# Ranking nanobody variants against a DUF4440 protein

The target was a DUF4440 domain-containing protein from Actinomycetes: MPPERVSPTTDVHGHVAAYTAAFATGSGAAVDLFYERDAILVPQPGTALTGTAERLAAYEHLLGFGVPMVAETRHLHVTGDIALSVVEWSMRGTARQGYPLDLSGVSADVLRRGSDGRWRYLINNPFGTVEPQVQ

The starting binder was a nanobody (VHH): QWQLVESGGGLVQAGGSLRLSCTASGFTFSKGFNGWYRQTAGNEREWVAFILKYLQTNYADSVKGRFTISRDNAKNTVYLQMNSLKPEDTAVYYCATDRSRYGDPLSWGQGTPVTVSS

Computed backbone of the complex, before any changes:
């Protein structure tokens, strides 16, 4: 069994660990498996990405730094096929390109269990506790 | 050929303000990392601030609350607003970018000197 293949989980409590493992592969395609087709990614307050290409570009931007994501669930609330997830995350280290990276946030996310029984992001909002900024 | 051109440096009294600009030609900023670094004689360049594709920003501890980085994509320009300047901020300030794609090596401007007198 290839050690680098990571799939969305059937146990919602395993989602964050599986997601960070997918992130560690450096593959945008692996990360994208953790998103519903019509998922919304909010890479900053006030900006919502609703298309596959836009979400992929956002993941690939972060993946390009080559810095591991560390994530710890603060709250997880499940009702039926929907979960509210609040996760403290960080990416700290030297980017592959040689410059320092120190990103962190507390996400406020919605997960959904699909027809295949697997949990994916429906809304991924990594800076959900940060006040909106005017662009 | 591409170029990064810094401007806005100069001599200022402690407590004063300067606004540095960095304008790109030959490529477009909006795709990745844009940052400011500074260097004093005999030392390595130190990171000061960066702004990412989605406007996430971060600052070195020594400048937090005093410096603000921003980007104007229409002008292909990144700014560093430096307030409450201290003599310790005296350095040559360099603009840096990974250009239009993640994973590219950093590209550097030629630098703009800043002198903060007491």
């Amino acid at each position: 069994m290839p050690p680098e293949r990571v799939s969305p989980t059937t146990d919602v409590h395993g989602h964050v660990a599986a997601y960070t493992a997918a992130f560690a592969t450096g593959s945008g395609a692996a990360v994208d498996l953790f998103y519903e087709r019509d998922a919304i990614l909010v890479p900053q307050p006030g900006t919502a990405l609703t298309g596959t290409a836009e979400r992929l570009a956002a993941y690939e931007h972060l993946l390009g730094f080559g810095v591991p994501m560390v994530a710890e669930t603060r709250h997880l609330h499940v009702t039926g096929d929907i979960a509210l997830s609040v996760v403290e995350w960080s990416m700290r280290g030297t980017a592959r390109q040689g410059y320092p990276l120190d990103l962190s946030g507390v996400s406020a996310d919605v997960l959904r269990r699909g027809s295949d029984g697997r949990w994916r992001y429906l809304i991924n909002n990594p800076f959900g506790t940060v006040e909106p900024q005017v662009q | 050929q591409w170029q990064l051109v810094e401007s806005g440096g100069g001599l200022v009294q402690a407590g004063g303000s300067l606004r540095l600009s960095c304008t790109a030609s030959g490529f477009t900023f909006s795709k990745g990392f844009n940052g400011w670094y500074r260097q004093t004689a005999g030392n390595e360049r130190e990171w000061v601030a960066f702004i990412l594709k989605y406007l996430q920003t971060n600052y070195a501890d020594s400048v937090k609350g005093r410096f603000t980085i921003s980007r104007d994509n229409a002008k292909n320009t990144v700014y560093l607003q430096m307030n409450s300047l201290k003599p310790e901020d005296t350095a040559v300030y360099y603009c840096a970018t990974d250009r239009s794609r993640y994973g590219d090596p950093l590209s550097w401007g030629q630098g703009t000197p800043v002198t903060v007198s007491s």

The site on the target combined a helical patch around Ala58, His61 and Phe65, a strand from Tyr99 to Leu103, and loop residues including Pro43, Gln44 and Gln97. All structures and binding effects described here were computed, and none was measured. Each mutant was built from the incumbent, the best design up to that point, and ranked against it. Residues are numbered sequentially along each chain, without an antibody numbering scheme.

## The binding loops and the helical patch

The first mutant combined L55G in CDR2 with D104G in CDR3 and ranked about level with the start, which remained the incumbent. Glycine removed a hydrophobic side chain from one loop and a negative charge from the other. Neither design had a reliable predicted placement on the target, so there were no contacts to compare.

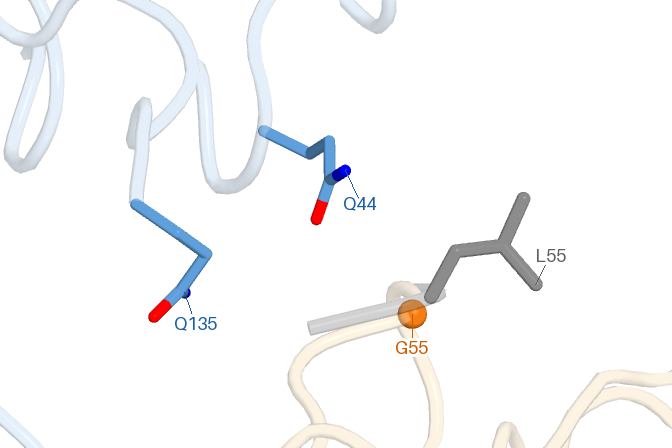
L55G is shown near target Gln44 and Gln135, with the old side chain in gray, the new one in orange and target residues in blue. Throughout, dashed lines are the polar contacts of just the one model drawn; a bond that most other predictions lack is treated as absent in the text.

G32Y and F33A, both in CDR1, together ranked far higher. The nanobody now had a defined pose, with its Ala33 against target Phe65 and its Tyr32 just grazing target His61. One inference is that a small side chain at position 33 let the loop approach a helix from which phenylalanine had held it away, although neither mutation was tested alone. Both were carried forward in the new incumbent.

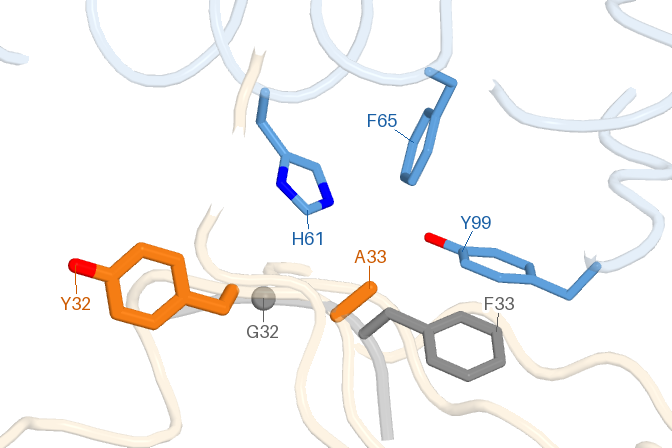
F33A and G32Y are shown with target His61, Phe65 and Tyr99.

## CDR2 and its neighbours across the site

Pairing Y54F with N58K gave a mutant that ranked far lower. In the incumbent, binder Tyr54 lay against target Pro43, Gln44 and Ala58, while binder Asn58 touched target Asp102 and hydrogen-bonded to its backbone. The mutant could not be placed with confidence. A long, charged lysine may have fitted poorly where the short amide had been, but this pair alone could not assign the blame.

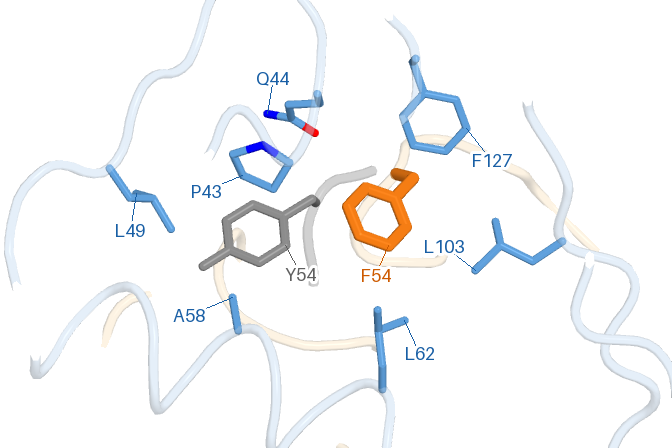
Y54F appears among target residues including Pro43, Gln44, Leu49 and Ala58.

F50L with L55K left the ranking essentially unchanged, and the incumbent stayed. Binder Leu50 rested on target Tyr99 as phenylalanine had, which suggested that an aromatic ring was not essential there. At binder position 55, lysine only brushed target Gln44, where leucine had made fuller contact.

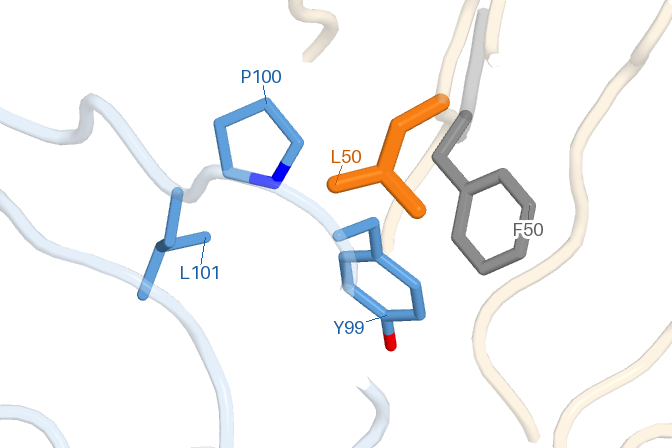
F50L is drawn beside target Tyr99, Pro100 and Leu101.

The mutant carrying A33L, Y102N and G103H ranked far lower. Binder Leu33 kept the contact with target Phe65 and also reached Tyr99. In CDR3, Asn102 grazed target Arg96 where tyrosine had had no stable partner, and His103 lost glycine's faint contact with target Gln97. Elsewhere, binder Trp47 came away from target Tyr99, and target Gln97 lost both its backbone hydrogen bond with binder Asp104 and its packing with binder Leu106. The larger residue at 33 may have wedged the surfaces apart, though the CDR3 mutations could also have been responsible.

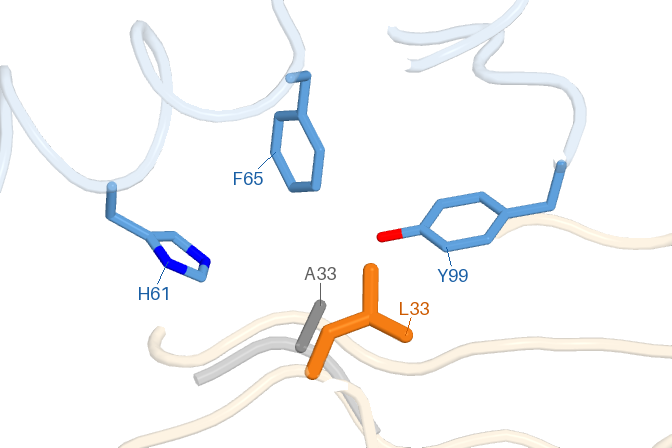
A33L is shown next to target His61, Phe65 and Tyr99.

With K53E and Y102N, the design again ranked far lower. Binder Lys53 had leaned on target His61 and formed a backbone hydrogen bond with it, whereas binder Tyr102 had made no lasting contact. The mutant had no dependable pose. Charge reversal beside the helix was a plausible cause, but Y102N was common to this mutant and the previous one and could not be cleared.

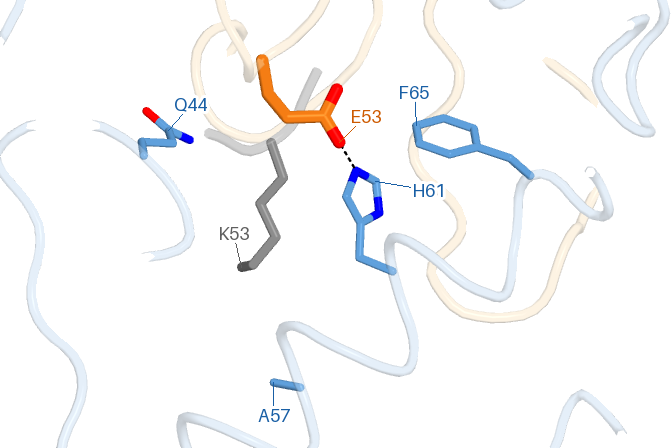
K53E is pictured with target Gln44, Ala57, His61 and Phe65.

## Around target Pro43, Gln44 and Ala58

Y54L together with D104H ranked far below the incumbent. Binder Tyr54 had covered target Pro43, Gln44 and Ala58, and binder Asp104 had made a backbone hydrogen bond to target Gln97. No convincing arrangement remained after the mutations. Branched leucine may have been a poor substitute for a flat ring, and histidine may have altered the shape of CDR3.

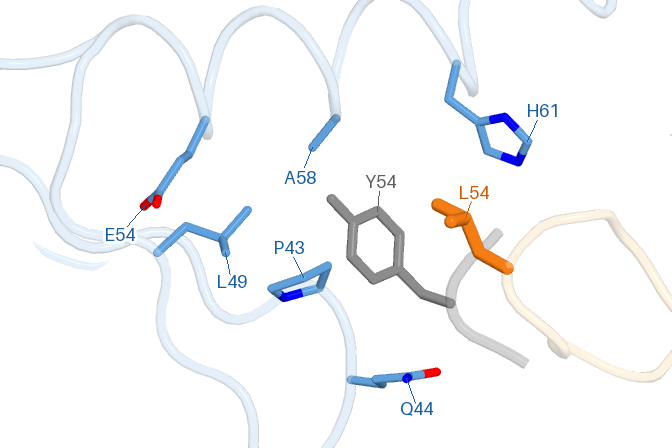
Y54L is displayed with nearby target residues, including Pro43, Gln44, Ala58 and His61.

Y32F, Y54F and P105E gave a mutant that ranked higher and became the incumbent, with all three carried forward. Binder Phe54 retained tyrosine's contacts and added target Leu49. Binder Phe32 still only skimmed target His61, and Glu105, like proline before it, made a marginal contact with target Gln97. Meanwhile, binder Leu52 lost target Leu101, and binder Asn58 lost its packing and hydrogen bond with target Asp102.

Removing the hydroxyl may have let the ring at 54 settle better into largely nonpolar surroundings, but the gain belonged to the three mutations together. Y54F had also been in a much lower-ranked mutant, so that earlier result probably reflected N58K or the particular combination.

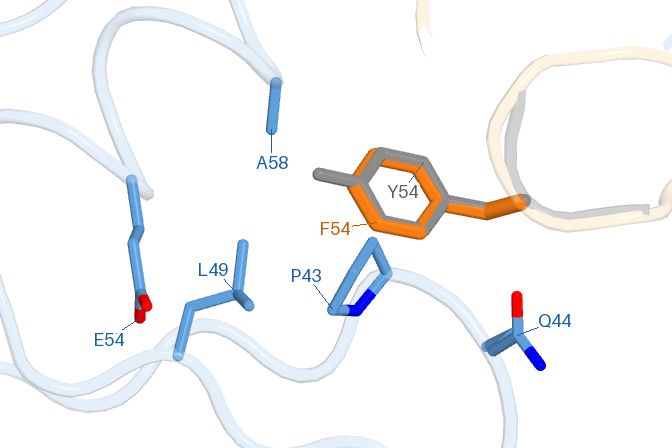
Y54F is shown with target Pro43, Gln44, Leu49, Glu54 and Ala58.

Against this incumbent, A33Y with F54M ranked far lower. Binder Ala33 had sat against target Phe65, and binder Phe54 against the patch around target Pro43, but the mutant's position was uncertain. Tyrosine returned bulk to position 33, where phenylalanine and leucine had also accompanied low rankings. Crowding was therefore a reasonable inference, although the ring at 54 was lost at the same time.

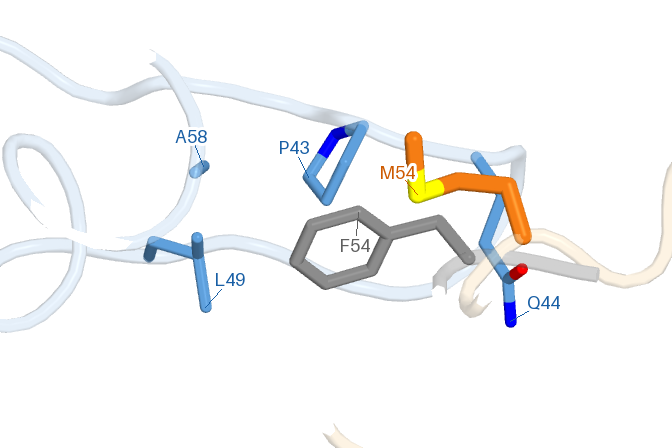
F54M is drawn with target Pro43, Gln44, Leu49 and Ala58.

## CDR3 at target Gln97 and Tyr99

The CDR3 mutations D98W and D104Q sent the ranking far lower. Binder Asp98 had contacted target Gln97 and Tyr99 and hydrogen-bonded to the latter, while tryptophan kept only the Gln97 contact. Binder Gln104 lost the backbone hydrogen bond to target Gln97, and binder Leu106 also left that residue. Binder Asn58 regained its packing and hydrogen bond with target Asp102, without making up the difference. A compact carboxylate is a good partner for a tyrosine hydroxyl, a role that a bulky indole was unlikely to fill.

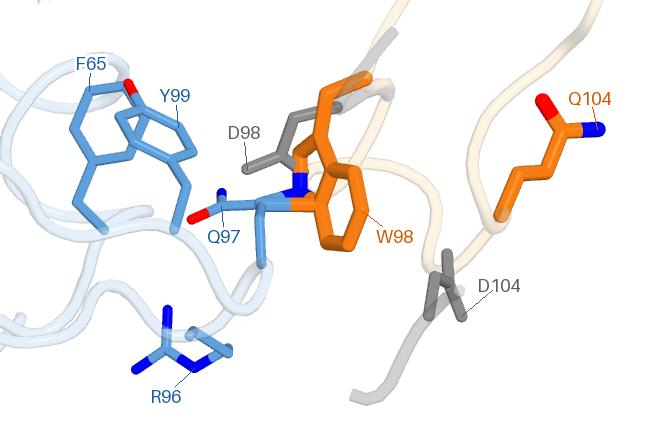
D98W and D104Q appear with target Phe65, Arg96, Gln97 and Tyr99.

A mutant with L55Y and D98S also ranked far lower. Binder Tyr55 touched target Gln44 more lightly than leucine had. Binder Ser98 stayed on target Gln97 but lost both packing and hydrogen bonding with Tyr99. The backbone hydrogen bond between binder Asp104 and target Gln97 disappeared too, while binder Asn58 again recovered its contacts with target Asp102. A large and a small replacement had now both lost Tyr99, suggesting that aspartate's reach and charge mattered, though each came with another mutation.

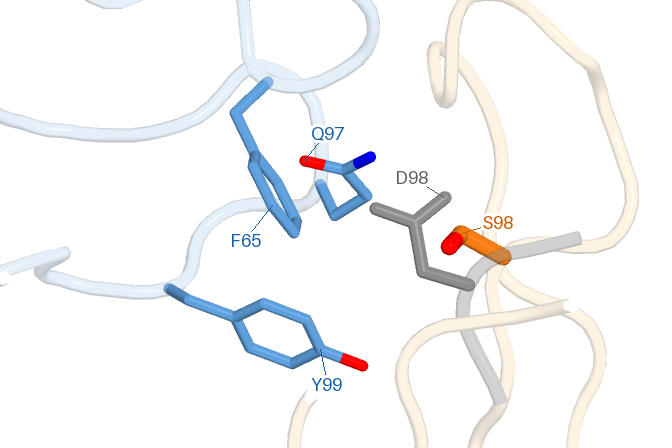
D98S is shown beside target Phe65, Gln97 and Tyr99.

## Packing by CDR2 and CDR3

L52V, F54W and D104S together ranked far lower. In the incumbent, binder Leu52 bridged target Phe65 and Leu103, binder Phe54 occupied the patch around target Pro43, and binder Asp104 bonded to target Gln97. Valine may have been too short or tryptophan too large, but the mutant gave no trustworthy pose in which to check either idea.

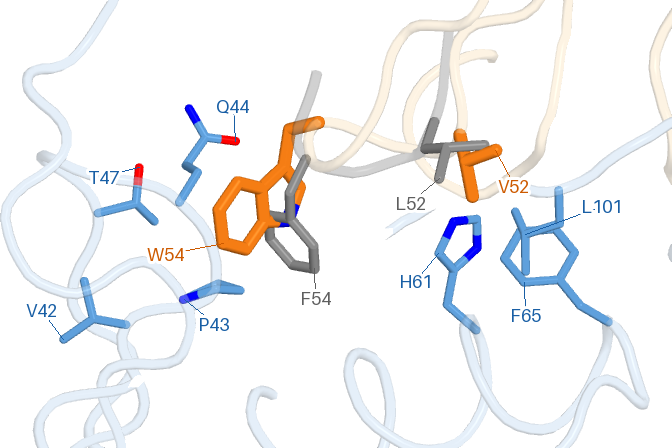
F54W and L52V are overlaid on the earlier design's pose, near target residues including Pro43, Gln44, His61 and Phe65.

Introducing K53T, F54N and Y102R put the design far lower in the ranking. All three replaced residues had engaged the target in this incumbent: Lys53 at His61, Phe54 around Pro43, and Tyr102 through a hydrogen bond to the backbone of Gly26. The mutant could not be positioned reliably. Small, polar asparagine seemed ill suited to replace a packed ring, although the other mutations may have contributed.

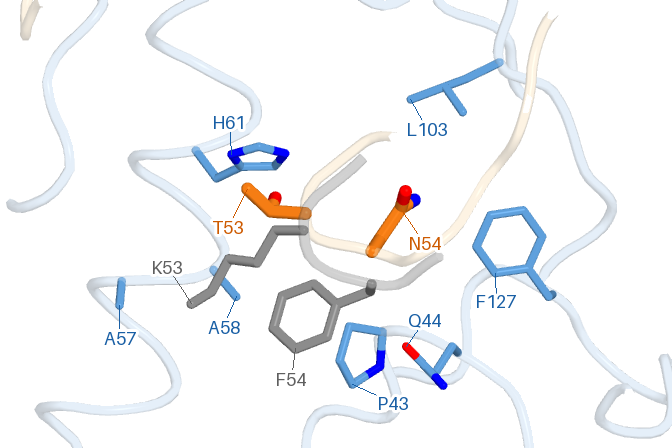
F54N and K53T are superimposed on the earlier design's pose, with target residues including Pro43, Gln44, Ala58 and His61.

The combination of F50M, L55F and L106V ranked lower. Binder Met50 and Phe55 preserved the contacts with target Tyr99 and Gln44, respectively. Binder Val106, however, no longer reached target Gln97 or Tyr99 as leucine had. Binder Asp98 left Tyr99 and hydrogen-bonded to Gln97 instead, binder Asp104 lost its backbone bond, and binder Asn58 gained contact with target Asp102. The concentration of losses in CDR3 suggested that shortening residue 106 had unsettled its neighbours.

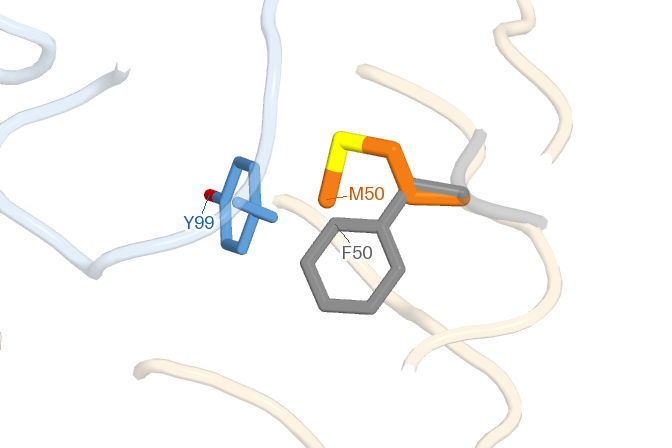
F50M is pictured next to target Tyr99.

F54M with L106S ranked far lower. Binder Phe54 had packed against target Pro43, Gln44, Leu49 and Ala58, and binder Leu106 against target Gln97 and Tyr99. The mutant had no well-defined placement. Flexible methionine and small, polar serine probably thinned the packing in both loops, but their effects could not be separated.

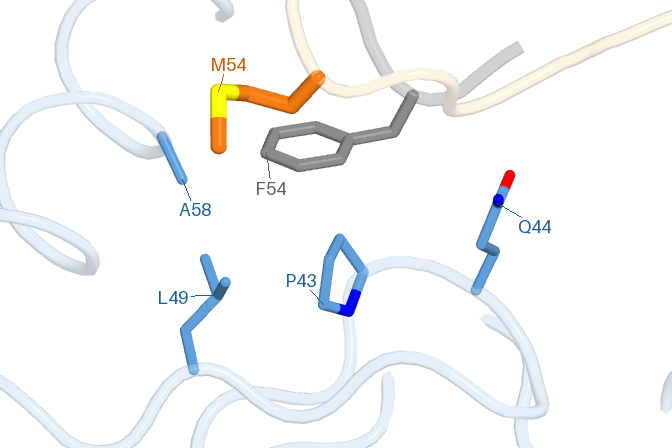
F54M is shown among target Pro43, Gln44, Leu49 and Ala58.

## The interface as a whole

The best design overall was the incumbent produced by Y32F, Y54F and P105E. It differed from the start by G32F, F33A, Y54F and P105E, ranked far higher than the start, and had a confidently predicted interface.

Its sequence was: QWQLVESGGGLVQAGGSLRLSCTASGFTFSKFANGWYRQTAGNEREWVAFILKFLQTNYADSVKGRFTISRDNAKNTVYLQMNSLKPEDTAVYYCATDRSRYGDELSWGQGTPVTVSS

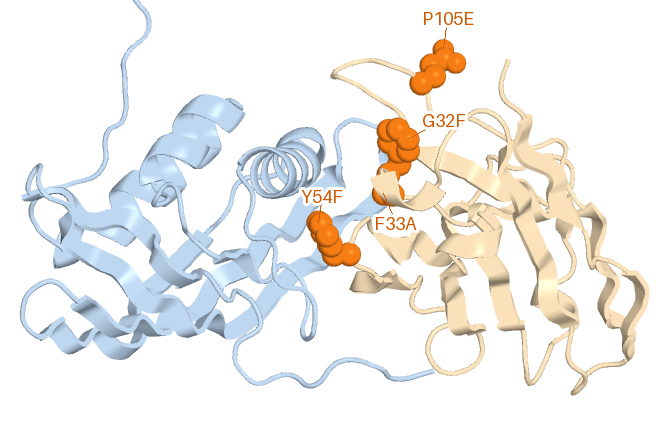
The final complex is shown with the target in pale blue, the binder in pale orange and side chains that differ from the start as orange spheres.

CDR2 and CDR3 carried most of the modelled interface. Toward the target's helical patch and adjoining loop, the predictions favored a small alanine at binder position 33 against Phe65, leucine at 52 between Phe65 and Leu103, lysine at 53 on His61, and phenylalanine at 54 among Pro43, Gln44, Leu49 and Ala58. Around target Gln97 and Tyr99, they favored a hydrogen-bonding aspartate at binder position 98, leucine's hydrophobic reach at 106, and a loop that preserved the backbone bond of Asp104. Binder Tyr102 added a bond to target Gly26. Binder Trp47, Gln56 and Ser100 also made contacts but were never varied.

Binder positions 50 and 55 looked more tolerant, accepting leucine and lysine together with little change in rank. Because every mutant held several mutations, the cautions remain inferences. The predictions disfavored designs that added bulk at 33, replaced lysine at 53 or introduced it at 58, departed from phenylalanine or tyrosine at 54, gave up aspartate at 98, or shortened the leucine at 52 or 106.